A helical minibinder against a Gordonia DUF222 domain

A phenylalanine in a loop near the start of the chain was the landmark of the site on this target, a DUF222 domain-containing protein from Gordonia. Beside it lay a helical surface bearing tyrosines and charged side chains. The binder had 93 residues and met the site with its first two helices. Every structure and binding outcome described here was predicted by computation, and none was measured.

Target sequence: MPISPSYFPGRDKRAIVTMSPVLHALGLLTDADLDRVHALIDRAEMASRTAYEAASLTLAAATTVGTKLAADDKVDSVRILKAATDLPSQNAVDAVATSIYETCIIAARDIAFANTGQIAGTLTEQYEQISDEFHTLDLGGVRSDRAAIDAGKVDEFRQFHHLQDSYNALREIHALARDNHLIPTPRMDSEHGEHWKFRLPKDRMQALGADELGRFAEELRRRPYCPTTRDEALAIGAGWGNAA

Starting binder: SEEIEEEVEEQLEELLDAAEEMVEELKELLEGGEKDAEVFEDLRESKMDLAEIRIELKELKGIGGVDKDILEEIQELLKEIEELIDEVSEMLR

Structure prediction before any mutation:
Amino acid sequence: MPISPSYFPGRDKRAIVTMSPVLHALGLLTDADLDRVHALIDRAEMASRTAYEAASLTLAAATTVGTKLAADDKVDSVRILKAATDLPSQNAVDAVATSIYETCIIAARDIAFANTGQIAGTLTEQYEQISDEFHTLDLGGVRSDRAAIDAGKVDEFRQFHHLQDSYNALREIHALARDNHLIPTPRMDSEHGEHWKFRLPKDRMQALGADELGRFAEELRRRPYCPTTRDEALAIGAGWGNAA
Amino acid sequence: SEEIEEEVEEQLEELLDAAEEMVEELKELLEGGEKDAEVFEDLRESKMDLAEIRIELKELKGIGGVDKDILEEIQELLKEIEELIDEVSEMLR
């Protein structure tokens, strides 16, 4: 009765290669399991390369045998057929390579994505950590690199830039997880909106400033998050209309 | 049941997404013009994915409740994928 989840070996391999280092960086994949995933991907790729090389070698061998037989006064149909049967079966090579490839990709997927249910919570926790660090940061009213130098706040302003970089990296990870179907996403065009990325609507008055610092402060004021379910995001979006 | 209809629609949309991604990937292989083992490996992967889409589409048709507009779009994409696979195969010769 239940429809099985889709499995596409090629797409899954690309998702595993893209996401394994990301999941490792998030603490959702151990060093040992990352090594196992890499070994399985290497094995799958080796199987495909072997099938490719076997096809080339079989053609070269057939050409060589044909050239020898063309020069033989005693060639007949029996010798031609025997020579053909002595060559490897490319269909058998392809079937073995496909079986190795699919088996390895399924195993690699099971290892790499074992903890992907924790992506949303992990991202949200890290957004909250960035926000907490930003709000404890004493910039003393400094809003630029130059003002930071003049006020002796260089270390603090450098930390602000570090928090920006961390936030941007986290947004990139968030986008990769979405694009690789590892977190909830809209099902229909009417469901799209910034409530998939923020708990609060944008302040159109720019009360925190229109400069670089003000825009980052506004991003954090909106409480960045990753929804754990589609329904969570939709409920947040509905709340924007009701709370206003 | 409505639960089965939602699962069929969800799976059908996943097949559409997979087919669209395959078209883009195959066009990139043609635009790159490389003739090495990595292009051959990607072509093999695309053929495996195409075969899986066909299997799953046949299963969904057997269940019924398939959105005819989405089905038609997937079938057009499968024709385009077959043509692109032929073009990449010819490029590799």

In round 1, E41M made the binder stickier toward the target in the prediction. Glu41, on the binder's second helix, had rested against target Ser48 and formed a salt bridge with Arg49. Methionine gave up the bridge but packed against both residues and the target's Glu45. Nonpolar contact, without a second acid near that glutamate, may have been worth more than the ion pair. The variant became the baseline, the best design so far, on which the next substitutions were made.

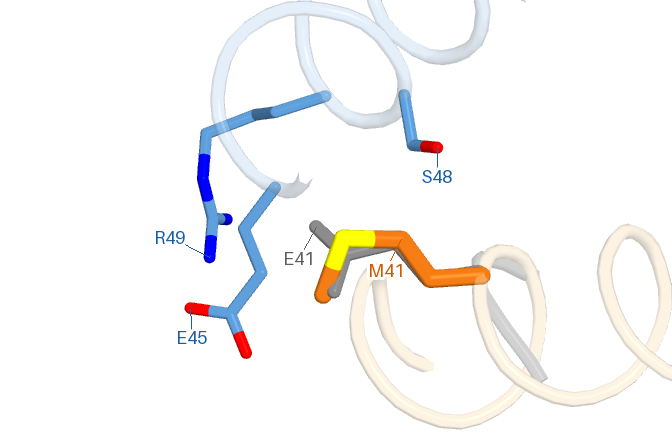
E41M beside target Glu45, Ser48 and Arg49, with the old side chain gray, the new one orange and the target's residues blue. Throughout, dashed lines are the polar contacts of just the one model drawn; the discussion ignores those that don't recur across predictions.

In round 2, Q11K+F40W rendered the binder more potent, as modelled. On the first helix, Lys11 preserved the glutamine's contact with target Ile3 and hydrogen bond to Ser6, and also bonded to the backbone of Ser4. On the second, Trp40 covered target Ala51 as well as Tyr52, which the phenylalanine had already touched. Either could have supplied the gain, and both were carried forward.

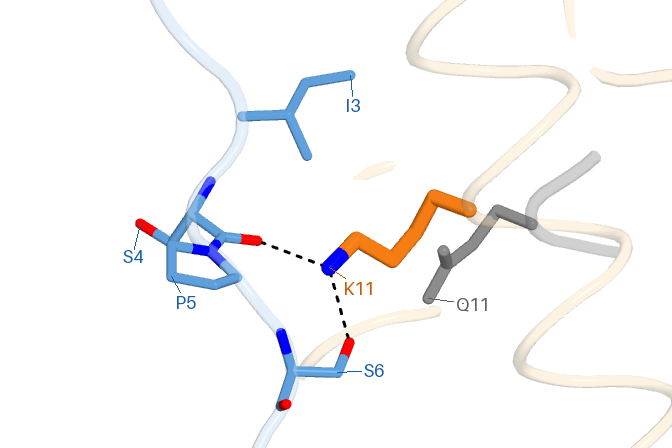
Q11K with target Ile3, Ser4, Pro5 and Ser6.

The R44M variant of round 3 was predicted to be a far worse binder than the baseline. Arg44, on the binder's second helix, had formed a salt bridge with target Asp94 and hydrogen bonds to its backbone and to Thr98. Methionine, with no charge or donor groups, only grazed target Ser48 and Thr98. The lost polar network was the likely cause, and arginine stayed.

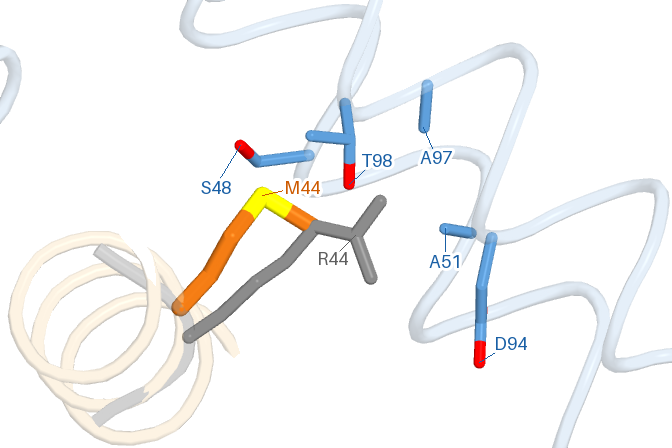
R44M with target Ser48, Ala51, Asp94, Ala97 and Thr98.

With E52W, in round 4, the binder was expected to grip the target better. Glu52, on its second helix, had leaned on target Phe8. Tryptophan instead lay against Tyr7 and Pro9 and hydrogen-bonded to the target's Glu102. An indole offers both a broad nonpolar face and an NH donor, which probably suited a patch of rings beside an acid. Trp52 joined the baseline.

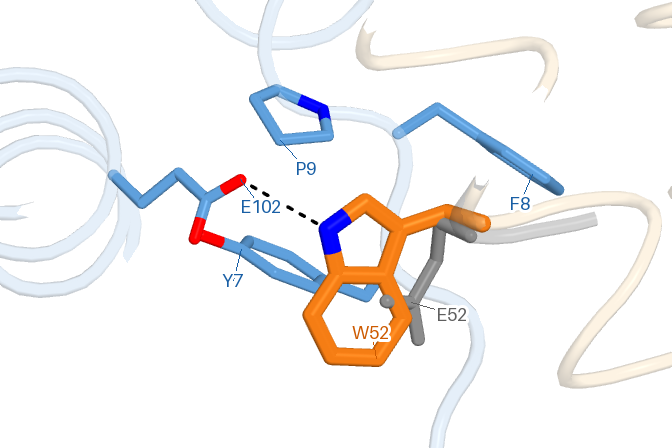
E52W with target Tyr7, Phe8, Pro9 and Glu102.

The model suggested that E25I, in round 5, had little effect on recognition. On the binder's first helix, a salt bridge to target Arg14 gave way to packing against the same arginine. The two interactions seemed interchangeable here, and Glu25 was retained.

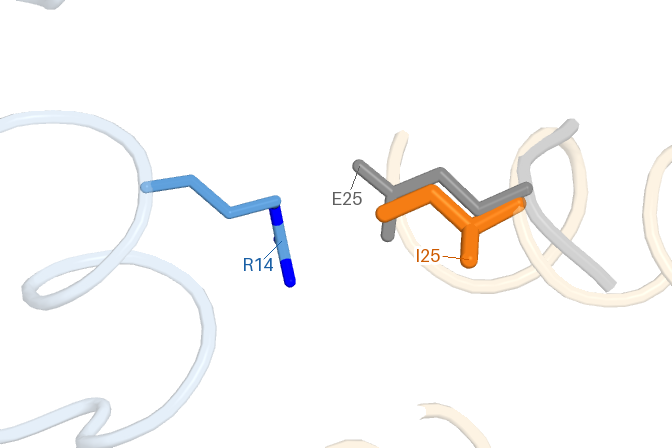
E25I with target Arg14.

Round 6 brought E14L: no real change in predicted binding. Glu14, on the binder's first helix, had hydrogen-bonded to target Ser6, whereas leucine merely brushed Ser6, Phe8 and Arg11. That bond appeared dispensable, but leucine offered no advantage and was not kept.

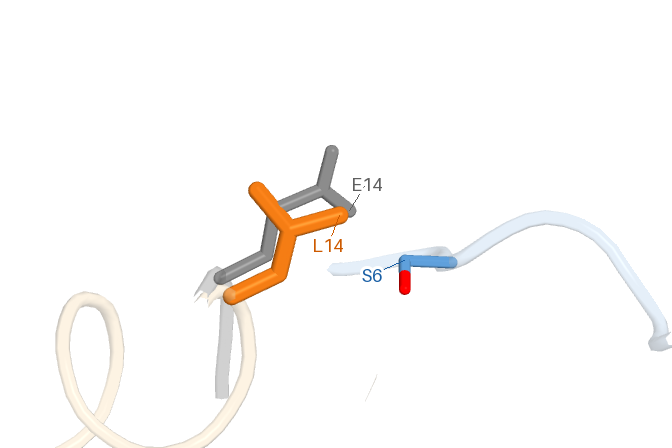
E14L with target Ser6.

In round 7, E6Q left the modelled binder no more or less sticky. Both side chains, near the start of the first helix, scarcely reached target Arg187, so removing the charge presumably cost little. The baseline stood.

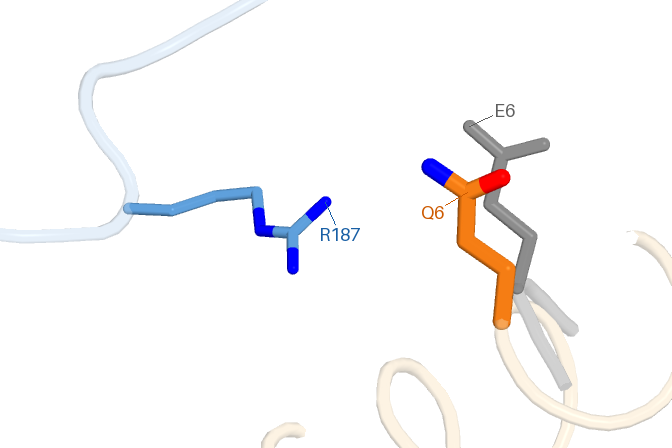
E6Q with target Arg187.

W40Q, in round 8, made the binder less potent than the baseline by prediction. Glutamine still touched target Tyr52 but lost Ala51, and the binder's neighbouring Met41 shifted from target Arg49 to Glu45. A slender polar side chain probably covered this patch less well than an aromatic ring, and Trp40 remained.

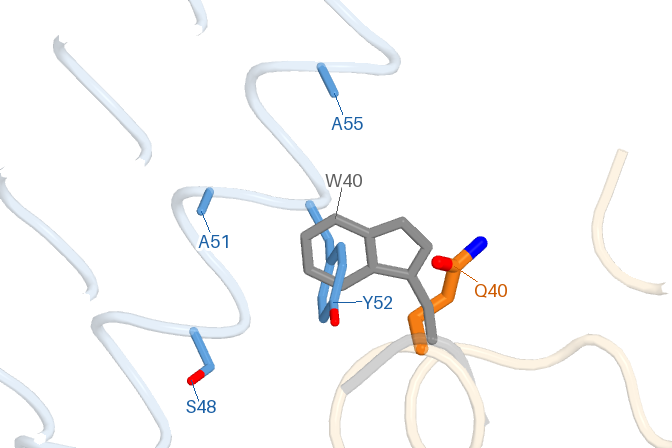
W40Q with target Ser48, Ala51, Tyr52 and Ala55.

The A37Y variant of round 9 was computed to be about as good a binder as the baseline. Ala37, on the binder's second helix, had touched only target Tyr52. Tyrosine added packing on Ser48 and Arg49 and a hydrogen bond to the Arg49 backbone. However, the binder's Met41 lost its hold on that arginine, and its Glu56 lost a bond to the backbone of target Tyr7. Gains and losses may have cancelled, and alanine stayed.

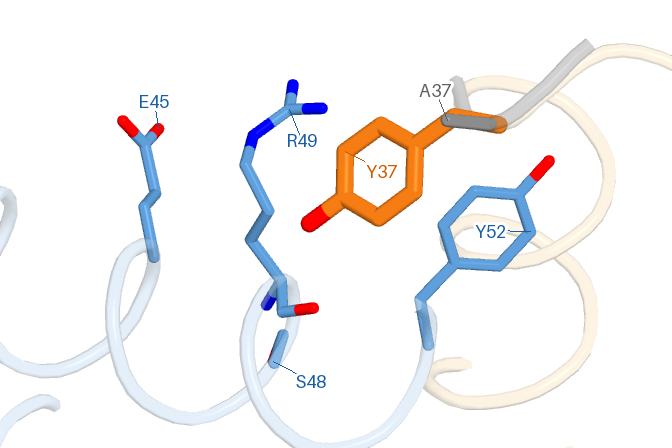
A37Y with target Glu45, Ser48, Arg49 and Tyr52.

With E14W+M48N, in round 10, the predicted grip was far worse. Trp14 traded the hydrogen bond to target Ser6 for one to His181 and packed on Ser6, Phe8 and His181, while the binder's Glu21 lost its own bond to that histidine. On the second helix, Met48 had lain against target Thr98 and Tyr101, but the shorter, polar asparagine reached only Pro9. The round could not apportion the damage, and both substitutions were dropped.

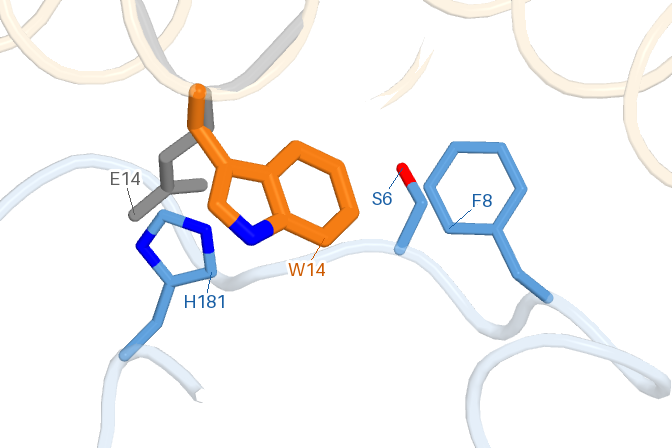
E14W with target Ser6, Phe8 and His181, the old binder laid onto the new pose.

According to the model, M48Q in round 11 greatly hindered recognition. Glutamine kept the contact with target Tyr101 but lost Thr98. Since it is close to methionine in length, the likelier fault was polarity, as an amide is costly to bury without hydrogen-bond partners. Asparagine may have suffered similarly in the previous round. The baseline was unchanged.

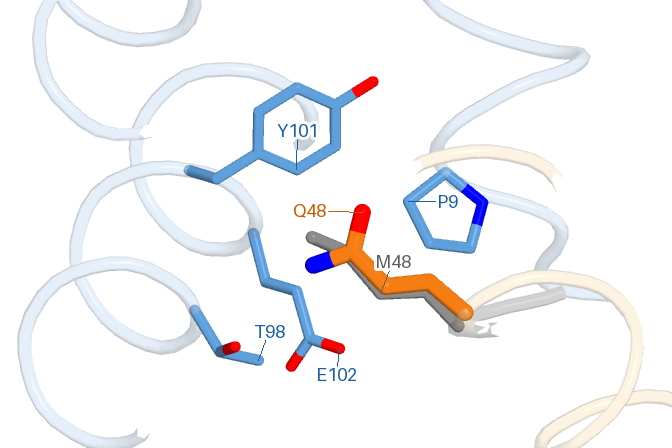
M48Q with target Pro9, Thr98, Tyr101 and Glu102.

Round 12 tested E21F: a far worse binder, as predicted. Glu21, on the binder's first helix, had formed a salt bridge with target Arg11 and a hydrogen bond with His181. Phenylalanine could make neither and settled against Arg14. The binder's Glu14 took up a bridge to Arg11, apparently without making good the loss, so Glu21 was retained.

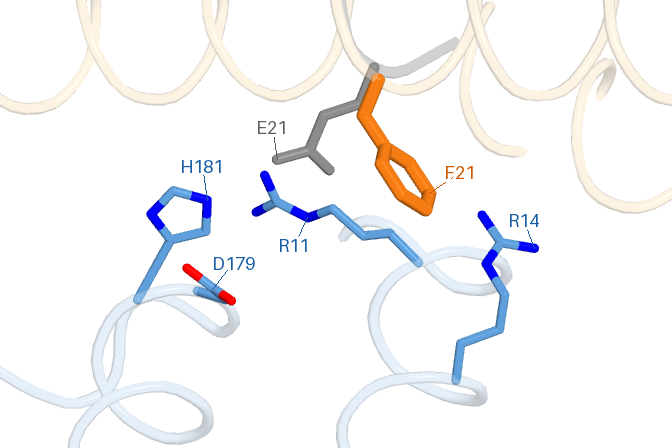
E21F with target Arg11, Arg14, Asp179 and His181.

In round 13, M48I made the binder stickier in the model. Isoleucine preserved methionine's contacts with target Thr98 and Tyr101 and extended them to Pro9 and Glu102. Nearby, the binder's Arg44 gained packing on target Ala51, and its Trp52 on Ile106. Considering the poor showing of the amides, this position seemed to prefer a hydrocarbon, with the compact, branched one fitting most snugly. Ile48 entered the baseline.

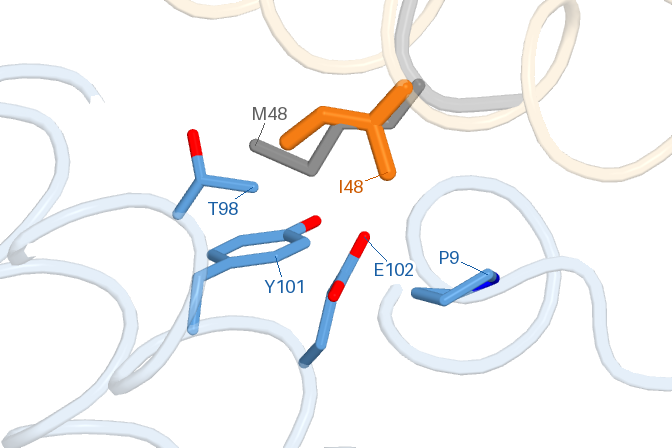
M48I with target Pro9, Thr98, Tyr101 and Glu102.

L15E, in round 14, was expected to render the binder far less potent. Leu15, on its first helix, had packed against target Phe8. Glutamate still touched the ring and even formed a salt bridge with Arg11, but the binder's Glu7 and Lys11 lost contact with target Ile3, and Lys11 lost its bond to the Ser4 backbone. A charge beside the phenyl ring may have unsettled the fit along this loop. Leucine was kept.

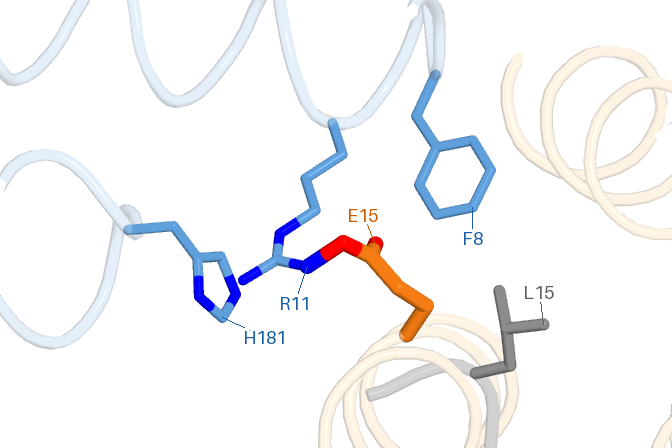
L15E with target Phe8, Arg11 and His181, the old binder laid onto the new pose.

In round 15, R44M, now made on the baseline containing Trp52 and Ile48, was again predicted to be a far worse binder. This time methionine packed on target Ser48, Ala97 and Thr98, yet the arginine's salt bridge and hydrogen bonds to Asp94 and Thr98 were gone as before. Packing evidently could not replace them, and Arg44 remained.

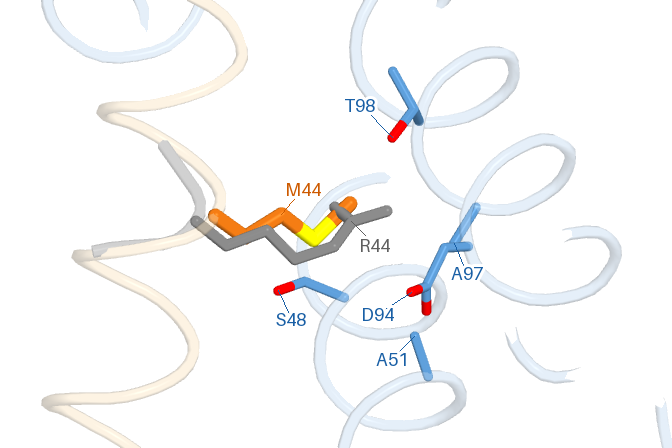
R44M with target Ser48, Ala51, Asp94, Ala97 and Thr98.

With A18V+A37P, in round 16, the computed grip was about the same. Val18, on the binder's first helix, kept alanine's contact with target Phe8 and added Arg11, while Pro37 touched Tyr52 just as alanine had. These modest changes appeared to be tolerated together, but neither was adopted.

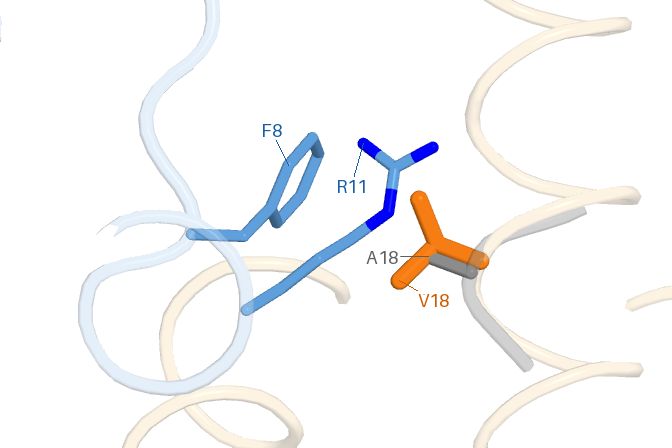
A18V with target Phe8 and Arg11.

The model suggested that A37P+L78M, in round 17, hardly affected recognition. Proline again rested on target Tyr52, and residue 78, on the binder's third helix, made no lasting contact with the target as either leucine or methionine. The interface was much as before, and the baseline stood.

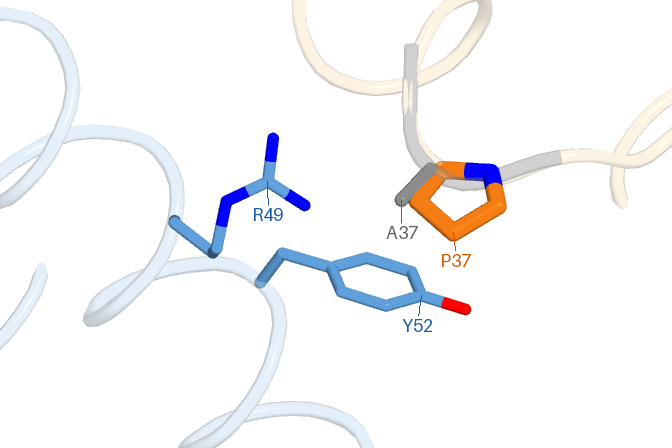
A37P with target Arg49 and Tyr52.

The best design overall was therefore the one from round 13, carrying Q11K+F40W+E41M+M48I+E52W. It was predicted to bind far better than the starting design, with a confidently modelled interface.

Final binder: SEEIEEEVEEKLEELLDAAEEMVEELKELLEGGEKDAEVWMDLRESKIDLAWIRIELKELKGIGGVDKDILEEIQELLKEIEELIDEVSEMLR

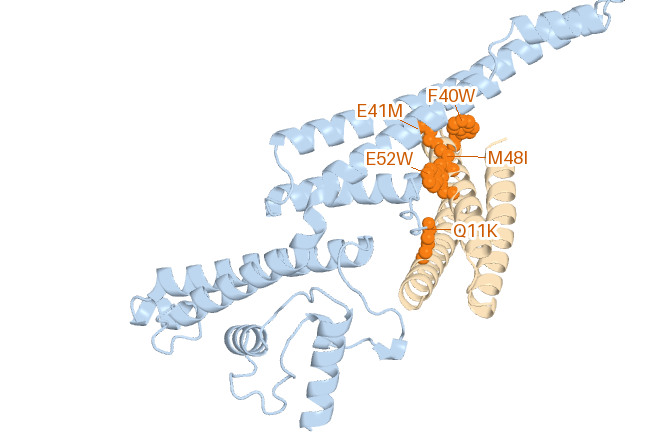
The whole final complex, with the target pale blue, the binder pale orange and the side chains that differ from the start as orange spheres.

The predictions favored a run of hydrophobic side chains on the binder's second helix: a large aromatic at 40 over target Ala51 and Tyr52, methionine at 41 against Ser48 and Arg49, isoleucine at 48 among Pro9, Thr98 and Tyr101, and tryptophan at 52 beside Tyr7, Pro9 and Glu102. On the first helix they favored leucine at 15 against target Phe8, while Lys11 was never tested apart from Trp40. They also favored two charged anchors, binder Arg44 for target Asp94 and Thr98, and binder Glu21 for target Arg11 and His181. Binder Glu45 and Asp49 made several polar contacts with the target but were never varied.

The changes to avoid, by these predictions, were replacing either anchor with a nonpolar residue and placing polar side chains at binder positions 15, 40 or 48. Positions 6, 25 and 37 were forgiving of the substitutions tried, and new contacts were no assurance of better predicted binding unless their chemistry suited the patch they met.